# Designing a minibinder against 7-alpha-hydroxysteroid dehydrogenase

A single tyrosine stands out on this face of bacterial 7-alpha-hydroxysteroid dehydrogenase. It sits on a helix, near a strand and a second helix rich in nonpolar side chains.

The target sequence: MESTLFAHVRLIWSALPYLKKSQTPSVLTITSYSVKQPIPNLILSNSIRAATVGLTKSLSLELGETGIRFNSILPGWTSTERVEELMKSRSQMNSSTIVEEVKKQATESALQRLATPQEFANVAVFMVSPAASYLTGAMISVDGGTVKGLL

The starting binder, 68 residues long: MKYAIDENKNYIIAIDDDGILQGILALKKPSDEEFEKLKDRIIKYIEGEFGEEFEIFTEEEVIEYLKQ

Predicted starting complex, target first:
């Protein structure tokens, strides 16, 4: 987890010459809704993800004159094979069904469901595209309304 | 940390050792077709299909590839 933060810094710095040559340079950091609403029992992970968002914001301000955009996307729960395996593990631990565990997770969001991979990818591609040319330093939740805080 | 880059060097996709997407660096102005390919790759990585059709680089390898 600490290596993920430093890996972000190293990659961005090494790619700077190429980003500066781009007509539409963009850097998207992908973290988690946990930056805004910490997940219990994940103190270190929550902290590292928040630092990575803070880094992205600082870069957007300090390198803005280069035209490079720096943004963060904060996903909620996406329906993936990994999440299905997690729900299976929870069902065994709780003596429940997978359907029941998926439903419990789904009710954490205002939309009452998990996102599809396509729904996440659509936002990610938009944020790195020229269509988002005035969007920099932003922290965009794609969580179906899981985070309850206004800001 | 593992990295995927397309053959035209439009994007670097960063993936952690567990296969979880960590970031995207857009390096060049892509065509609409190239954006659709990026979307398909993101979907595949999220679905756990990384490494089957895409060359995966270390940090040193991707930086060296960028120089070419």
């Amino acid at each position: 987890m600490e290596s993920t933060l430093f890996a972000h810094v190293r990659l961005i710095w090494s790619a700077l010459p190429y980003l500066k040559k781009s007509q539409t340079p963009s850097v998207l950091t992908i973290t988690s809704y946990s930056v805004k609403q910490p997940i219990p029992n994940l103190i270190l992970s929550n902290s590292i993800r928040a630092a990575t968002v803070g880094l992205t914001k600082s870069l957007s301000l300090e390198l803005g004159e280069t035209g490079i955009r720096f943004n963060s996307i904060l996903p909620g729960w996406t329906s993936t094979e990994r999440v299905e395996e997690l729900m299976k593990s929870r069902s065994q631990m709780n003596s429940s069904t997978i359907v029941e565990e998926v439903k419990k997770q789904a009710t954490e969001s205002a939309l009452q469901r998990l996102a599809t991979p396509q729904e996440f990818a659509n936002v990610a591609v938009f944020m790195v595209s020229p269509a988002a040319s005035y969007l920099t330093g932003a922290m965009i939740s794609v969580d179906g309304g899981t985070v309850k805080g206004l800001l | 940390m593992k990295y995927a880059i397309d053959e035209n060097k439009n994007y670097i996709i960063a993936i952690d050792d567990d296969g979880i997407l960590q970031g995207i660096l857009a390096l060049k102005k892509p065509s609409d077709e190239e954006f659709e390919k990026l979307k398909d790759r993101i979907i595949k990585y999220i679905e756990g299909e990384f490494g089957e059709e895409f060359e995966i680089f270390t940090e040193e390898e991707v930086i060296e590839y960028l120089k070419q």

The binder's third strand pairs with the target's strand from S26 to I30. Its first helix lies along target residues P117 to V125, and its second reaches from target R10 to that tyrosine, Y18. All structures and effects here come from a prediction model, and real binding may differ.

Each variant is compared with its parent, the best design so far. Mutated positions always belong to the binder.

## The first helix and the paired strand

Following K to V at position 39 and E to A at position 59, the complex shows greatly impaired predicted binding. Valine still touches target V125 but loses lysine's contact with A121 and hydrogen bond to N122. Alanine gives up the salt bridge to target R10. Either loss could matter, and the starting design remains the parent.

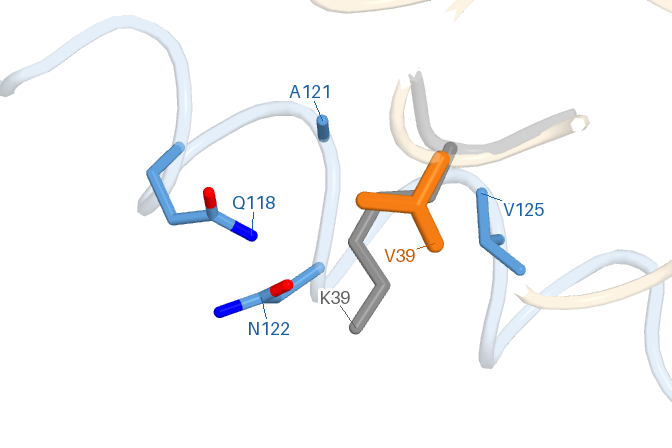
K to V at position 39 near target A121, N122 and V125, with the old side chain gray, the new one orange and target residues blue. Throughout, dashed lines are the polar contacts of just the one model drawn; the discussion ignores those that don't recur across predictions.

Against the parent, L to M at position 25 with K to I at position 29 likely ties on binding. Methionine keeps leucine's contacts with target L11 and V27 and adds I12, while isoleucine settles against target Q23, T24 and P130. The extra contacts bring no clear gain, and neither mutation is kept.

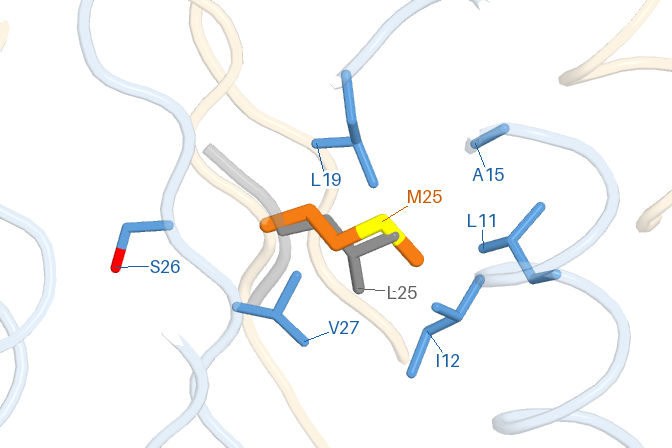
L to M at position 25, with target L11, I12 and V27.

The variant with A to Q at position 26 and I to Y at position 43 is predicted to bind far more loosely. Glutamine preserves the backbone pairing with target S26 and adds hydrogen bonds to T24. Tyrosine, however, retains only Q118 of isoleucine's target partners, losing P117 and A121. The binder's K39 also loses its bond to target N122, so the bulky ring may be unseating the helix.

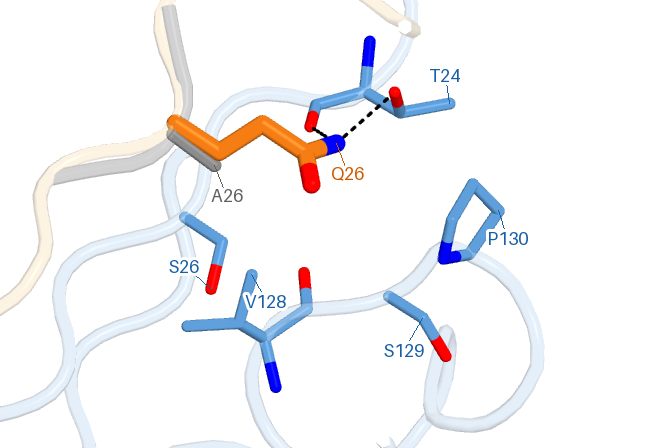
A to Q at position 26, with target T24 and S26.

## Both helices and the loop after the strand

If I to S at position 46 and L to S at position 66 are introduced, binding is expected to weaken. Isoleucine rests against target P117 and F120, and leucine against Y18, but the small, polar serines only graze these rings. Lost nonpolar contact is the likely cost.

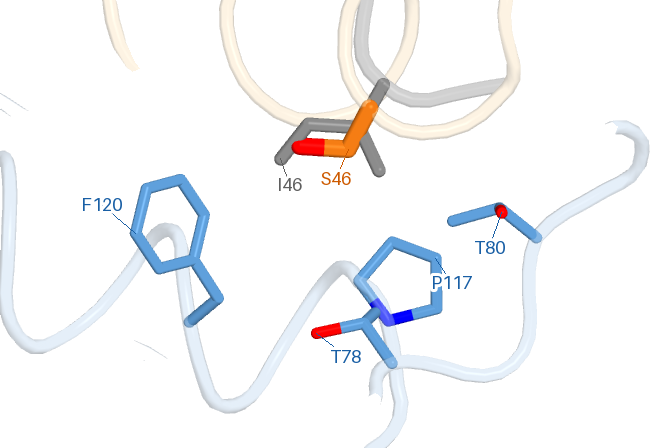
I to S at position 46, with target P117 and F120.

Following L to I at position 27 and K to R at position 29, predicted binding is essentially unchanged. Position 27 trades target L19 for Y18 and keeps its backbone hydrogen bond to S22. Arginine, like lysine, only brushes the target loop around Q23. The parent stays.

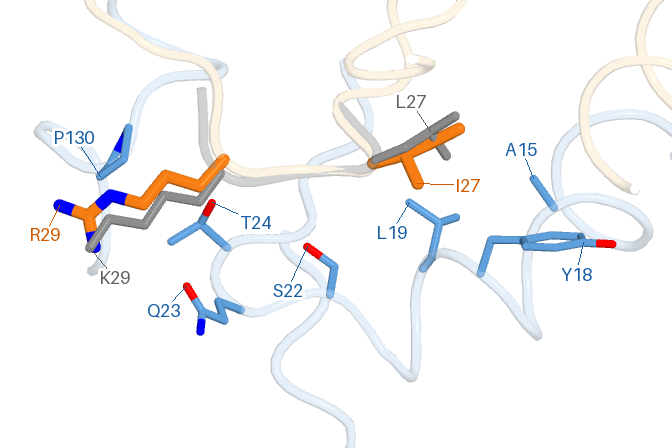
L to I at position 27 and K to R at position 29, with target Y18, L19, S22 and Q23.

Against the parent, I to T at position 63 with L to Q at position 66 likely comes out even and is not retained. Threonine largely lets go of target S14, while glutamine still lies against Y18. A polar side chain seems acceptable at 66, perhaps when it is long enough to reach the ring.

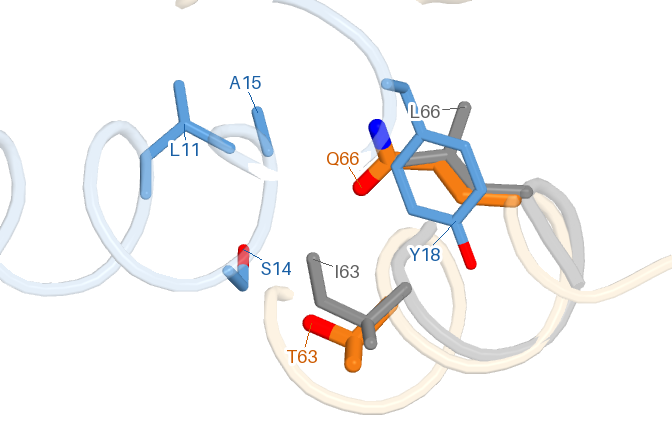
L to Q at position 66 and I to T at position 63, with target S14 and Y18.

K to E at position 39 with L to K at position 66 gives a much looser predicted complex. Glutamate hydrogen-bonds to target Q118 instead of N122 and loses A121. The new lysine keeps contact with target Y18 and adds a backbone hydrogen bond to it. That makes the charge reversal at 39 the likelier cause, though it is not tested alone.

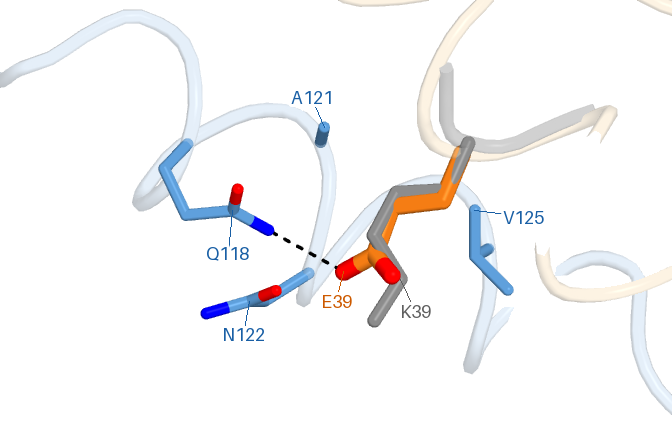
K to E at position 39, with target Q118, A121, N122 and V125.

## The nonpolar patch between strand and helix

With I to Q at position 24 and I to T at position 43, the forecast is a large impairment. Glutamine keeps target L28 and V128 and bonds to the backbone of A124, but loses I30. Threonine gains a hydrogen bond to target Q118 and loses A121, and the binder's K39 again parts from target N122. Polar groups burying themselves here must shed water, a cost their new bonds may not repay.

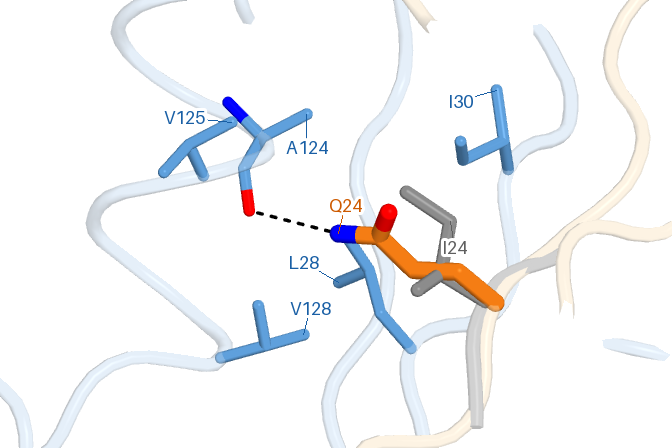
I to Q at position 24, with target L28, I30, A124 and V128.

Following L to W at position 21 and F to M at position 35, modelled binding stays level. Tryptophan extends beyond target I30 to F120 and A124, while methionine holds V125 and S129 but loses P130. The binder's L38 and I42 also give up contacts, so gains and losses may cancel. The parent is unchanged.

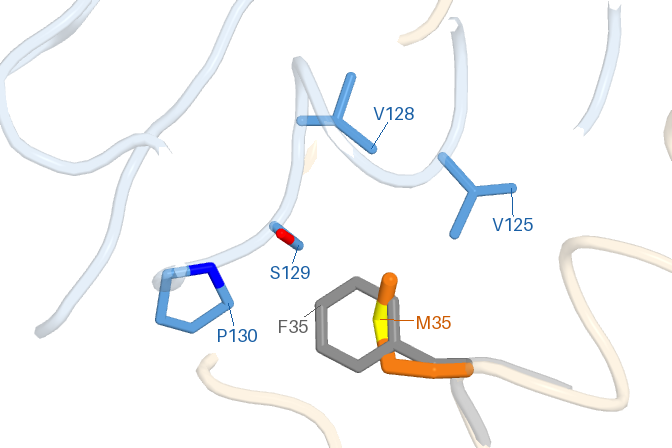
F to M at position 35, with target V125, S129 and P130.

Against the parent, L to M at position 21 with K to R at position 29 likely draws as well. Methionine only skims target I30, which leucine contacts fully, and arginine now leans on target T24. Both positions appear tolerant, and neither change carries forward.

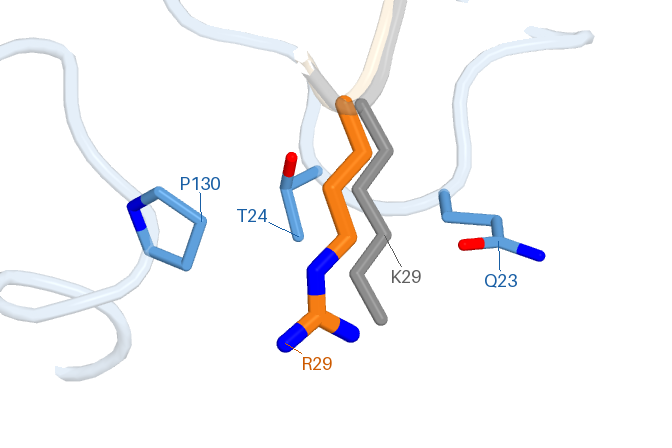
K to R at position 29, with target Q23, T24 and P130.

## The third strand and its flanking loops

The variant with I to A at position 20 and L to K at position 25 is predicted to be far looser. In the parent, the isoleucine touches target R82 and the leucine nestles against L11 and V27. The variant has no reliable docking arrangement, so its contacts cannot be read, but a charge probably suits leucine's greasy surroundings poorly.

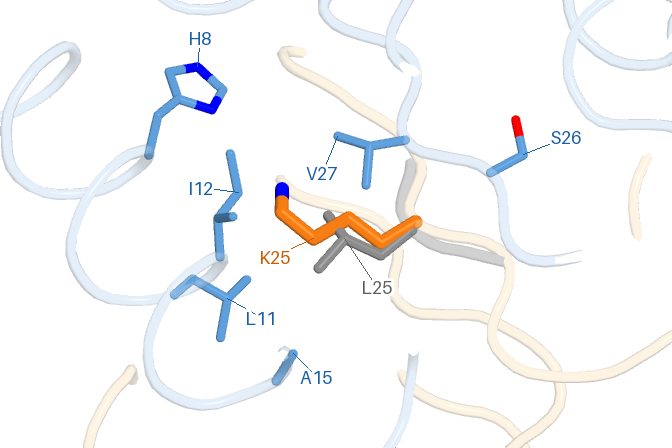
L to K at position 25, with target L11, I12 and V27.

If L to R at position 25 and I to Y at position 42 go in, the predicted verdict is a severe impairment. The binder's placement is again uncertain. Arginine puts a charge where leucine meets target L11 and V27, and tyrosine may crowd isoleucine's spot against target F120 and A121.

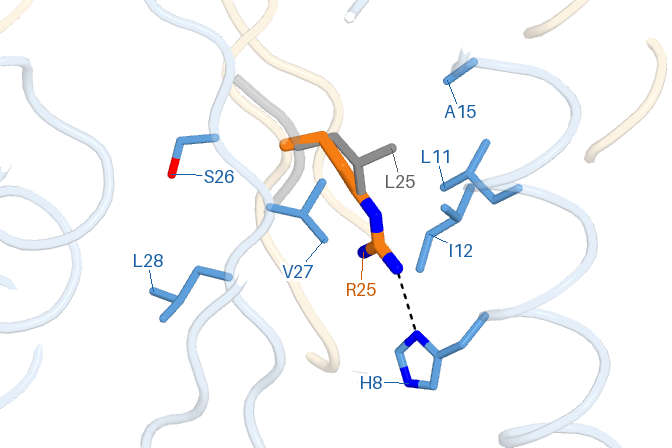
L to R at position 25, with target L11, I12 and V27.

Following L to R at position 25 and L to A at position 27, predicted binding falls sharply, with no trustworthy placement. Alanine removes most of the side chain that meets target L19. Still, a positive charge at 25 is common to these three variants, while methionine is tolerated there, which suggests the position needs to be nonpolar.

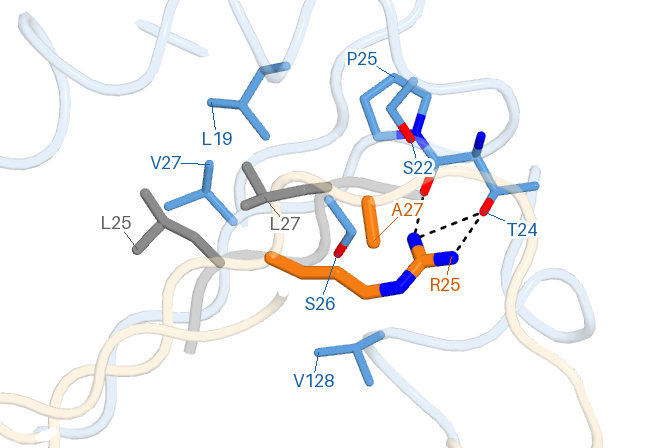
L to R at position 25 and L to A at position 27, with target L19, S22 and V27.

Against the parent, K to S at position 28 with K to Y at position 39 likely loses by a wide margin. The binder docks differently: tyrosine lands on target S14 and Y18, far from lysine's partners A121, N122 and V125. Position 28 moves from grazing target S22 and T24 to grazing T4, I30 and T31. These contacts reflect a relocated binder and say little about local fit.

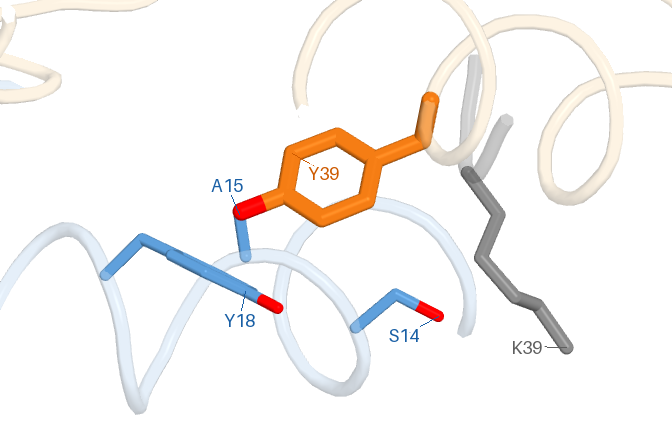
K to Y at position 39, with the old binder overlaid on the new pose near target S14, A15 and Y18.

L to V at position 27 with E to D at position 47 is expected to bind much more loosely. Valine keeps both the contact with target L19 and the backbone bond to S22. The shorter aspartate leaves target P117 and hydrogen-bonds to the backbone of E81. These modest shifts do not readily explain so large a drop.

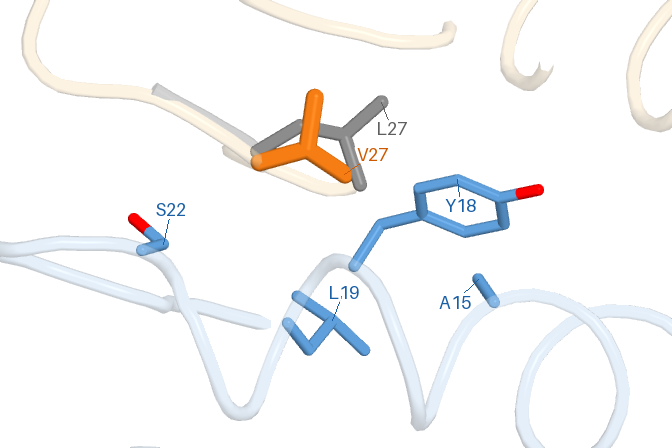
L to V at position 27, with target Y18, L19 and S22.

## The second strand and the rim of the interface

If A to E at position 14 and I to V at position 46 are introduced, binding is predicted to improve. Alanine has no lasting contact with the target, whereas glutamate is long enough to hydrogen-bond to H8 and lie against H8 and L11. Valine preserves isoleucine's contacts with target P117 and F120. The glutamate is the more plausible source of the gain, though it is not isolated. Both mutations enter the new parent.

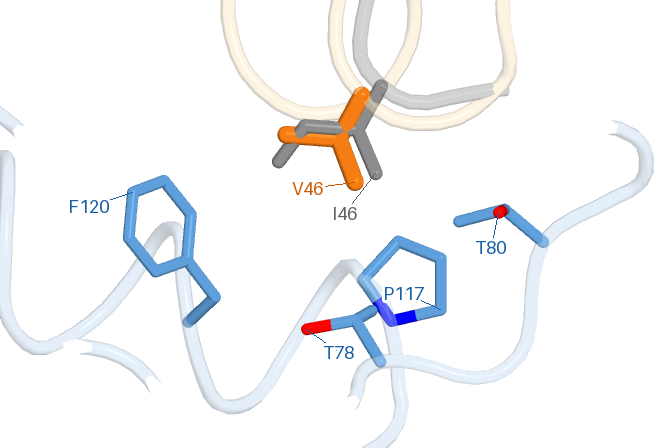
I to V at position 46, with target P117 and F120.

Following F to H at position 50 and L to H at position 66, the complex shows weaker predicted binding than this new parent. Position 50 makes no persistent target contact either way. Histidine at 66 stays against target Y18 and adds a backbone hydrogen bond. The contacts do not account for the loss, and both mutations are dropped.

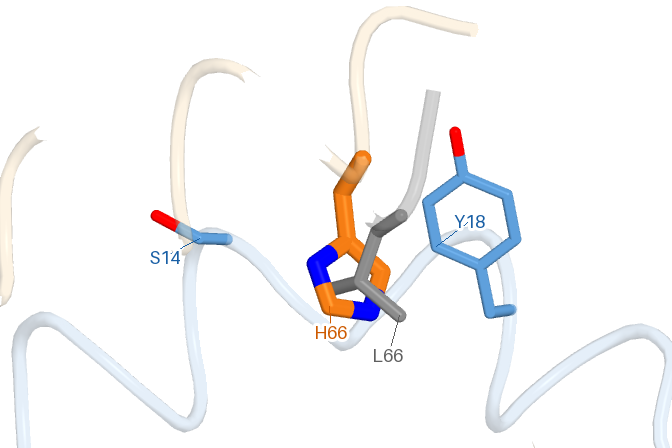
L to H at position 66, with target S14 and Y18.

Against the parent, Y to F at position 11 with D to I at position 18 likely wins on binding. Position 11 stays clear of the target, and position 18 keeps its backbone hydrogen bond to target R82. Elsewhere, the binder's K28 gains backbone bonds to target S22 and Q23, and its L27 reaches target Y18, while its I12, L21 and A26 shed contacts. The benefit may be indirect, through a subtle reseating of the binder. Both mutations carry forward.

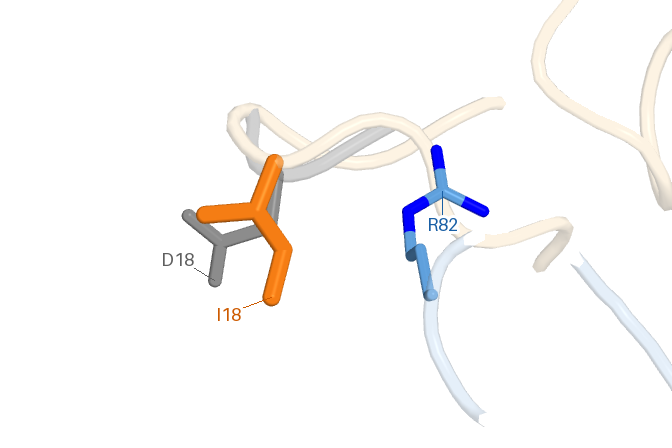
D to I at position 18, with target R82.

The variant with L to F at position 27 and E to Q at position 59 is predicted to be on par with that parent. Phenylalanine adds target A15 to Y18 and L19. Glutamine loses the salt bridge but still touches target R10, reaches L11 and bonds to the backbone of A7. The bridge thus seems replaceable in this setting. Neither mutation is kept.

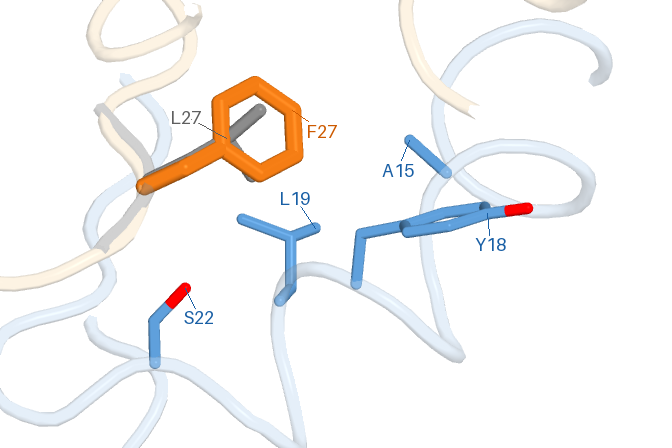
L to F at position 27, with target A15, Y18 and L19.

## The interface as a whole

The best design carries Y to F at position 11, A to E at position 14, D to I at position 18 and I to V at position 46. Its interface is confidently modelled, and it is predicted to bind far better than the starting design.

The final sequence: MKYAIDENKNFIIEIDDIGILQGILALKKPSDEEFEKLKDRIIKYVEGEFGEEFEIFTEEEVIEYLKQ

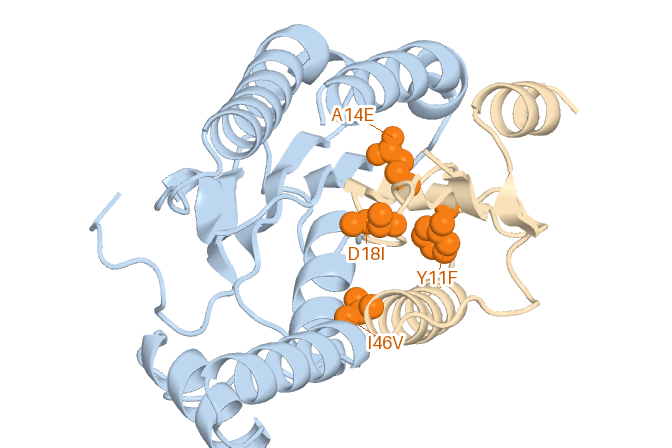
The final complex, with the target pale blue, the binder pale orange and the side chains that differ from the start as orange spheres.

Since every variant pairs mutations, preferences at single positions are inferences. The predictions favor a binder whose positions 22, 24 and 26 pair backbones with target I30, L28 and S26, with nonpolar side chains at 24 and 25. Position 27 accepts leucine, isoleucine or phenylalanine near target Y18 and L19.

Along the first helix, they favor lysine at 39 reaching target N122, isoleucine at 42 and 43 against A121, and valine or isoleucine at 46 against P117 and F120. Glutamate at 14, bonding to target H8, accompanies a predicted gain, as do phenylalanine at 11 and isoleucine at 18. Glutamate or glutamine at 59 can meet target R10, and leucine or glutamine at 66 can cover Y18.

Positions 21 and 29 leave room for variety. The predictions argue against a positive charge at 25, replacing the lysine at 39, tyrosine at 42 or 43, and trading nonpolar contacts at 24, 43 or 46 for polar side chains, even when a new hydrogen bond comes with the trade.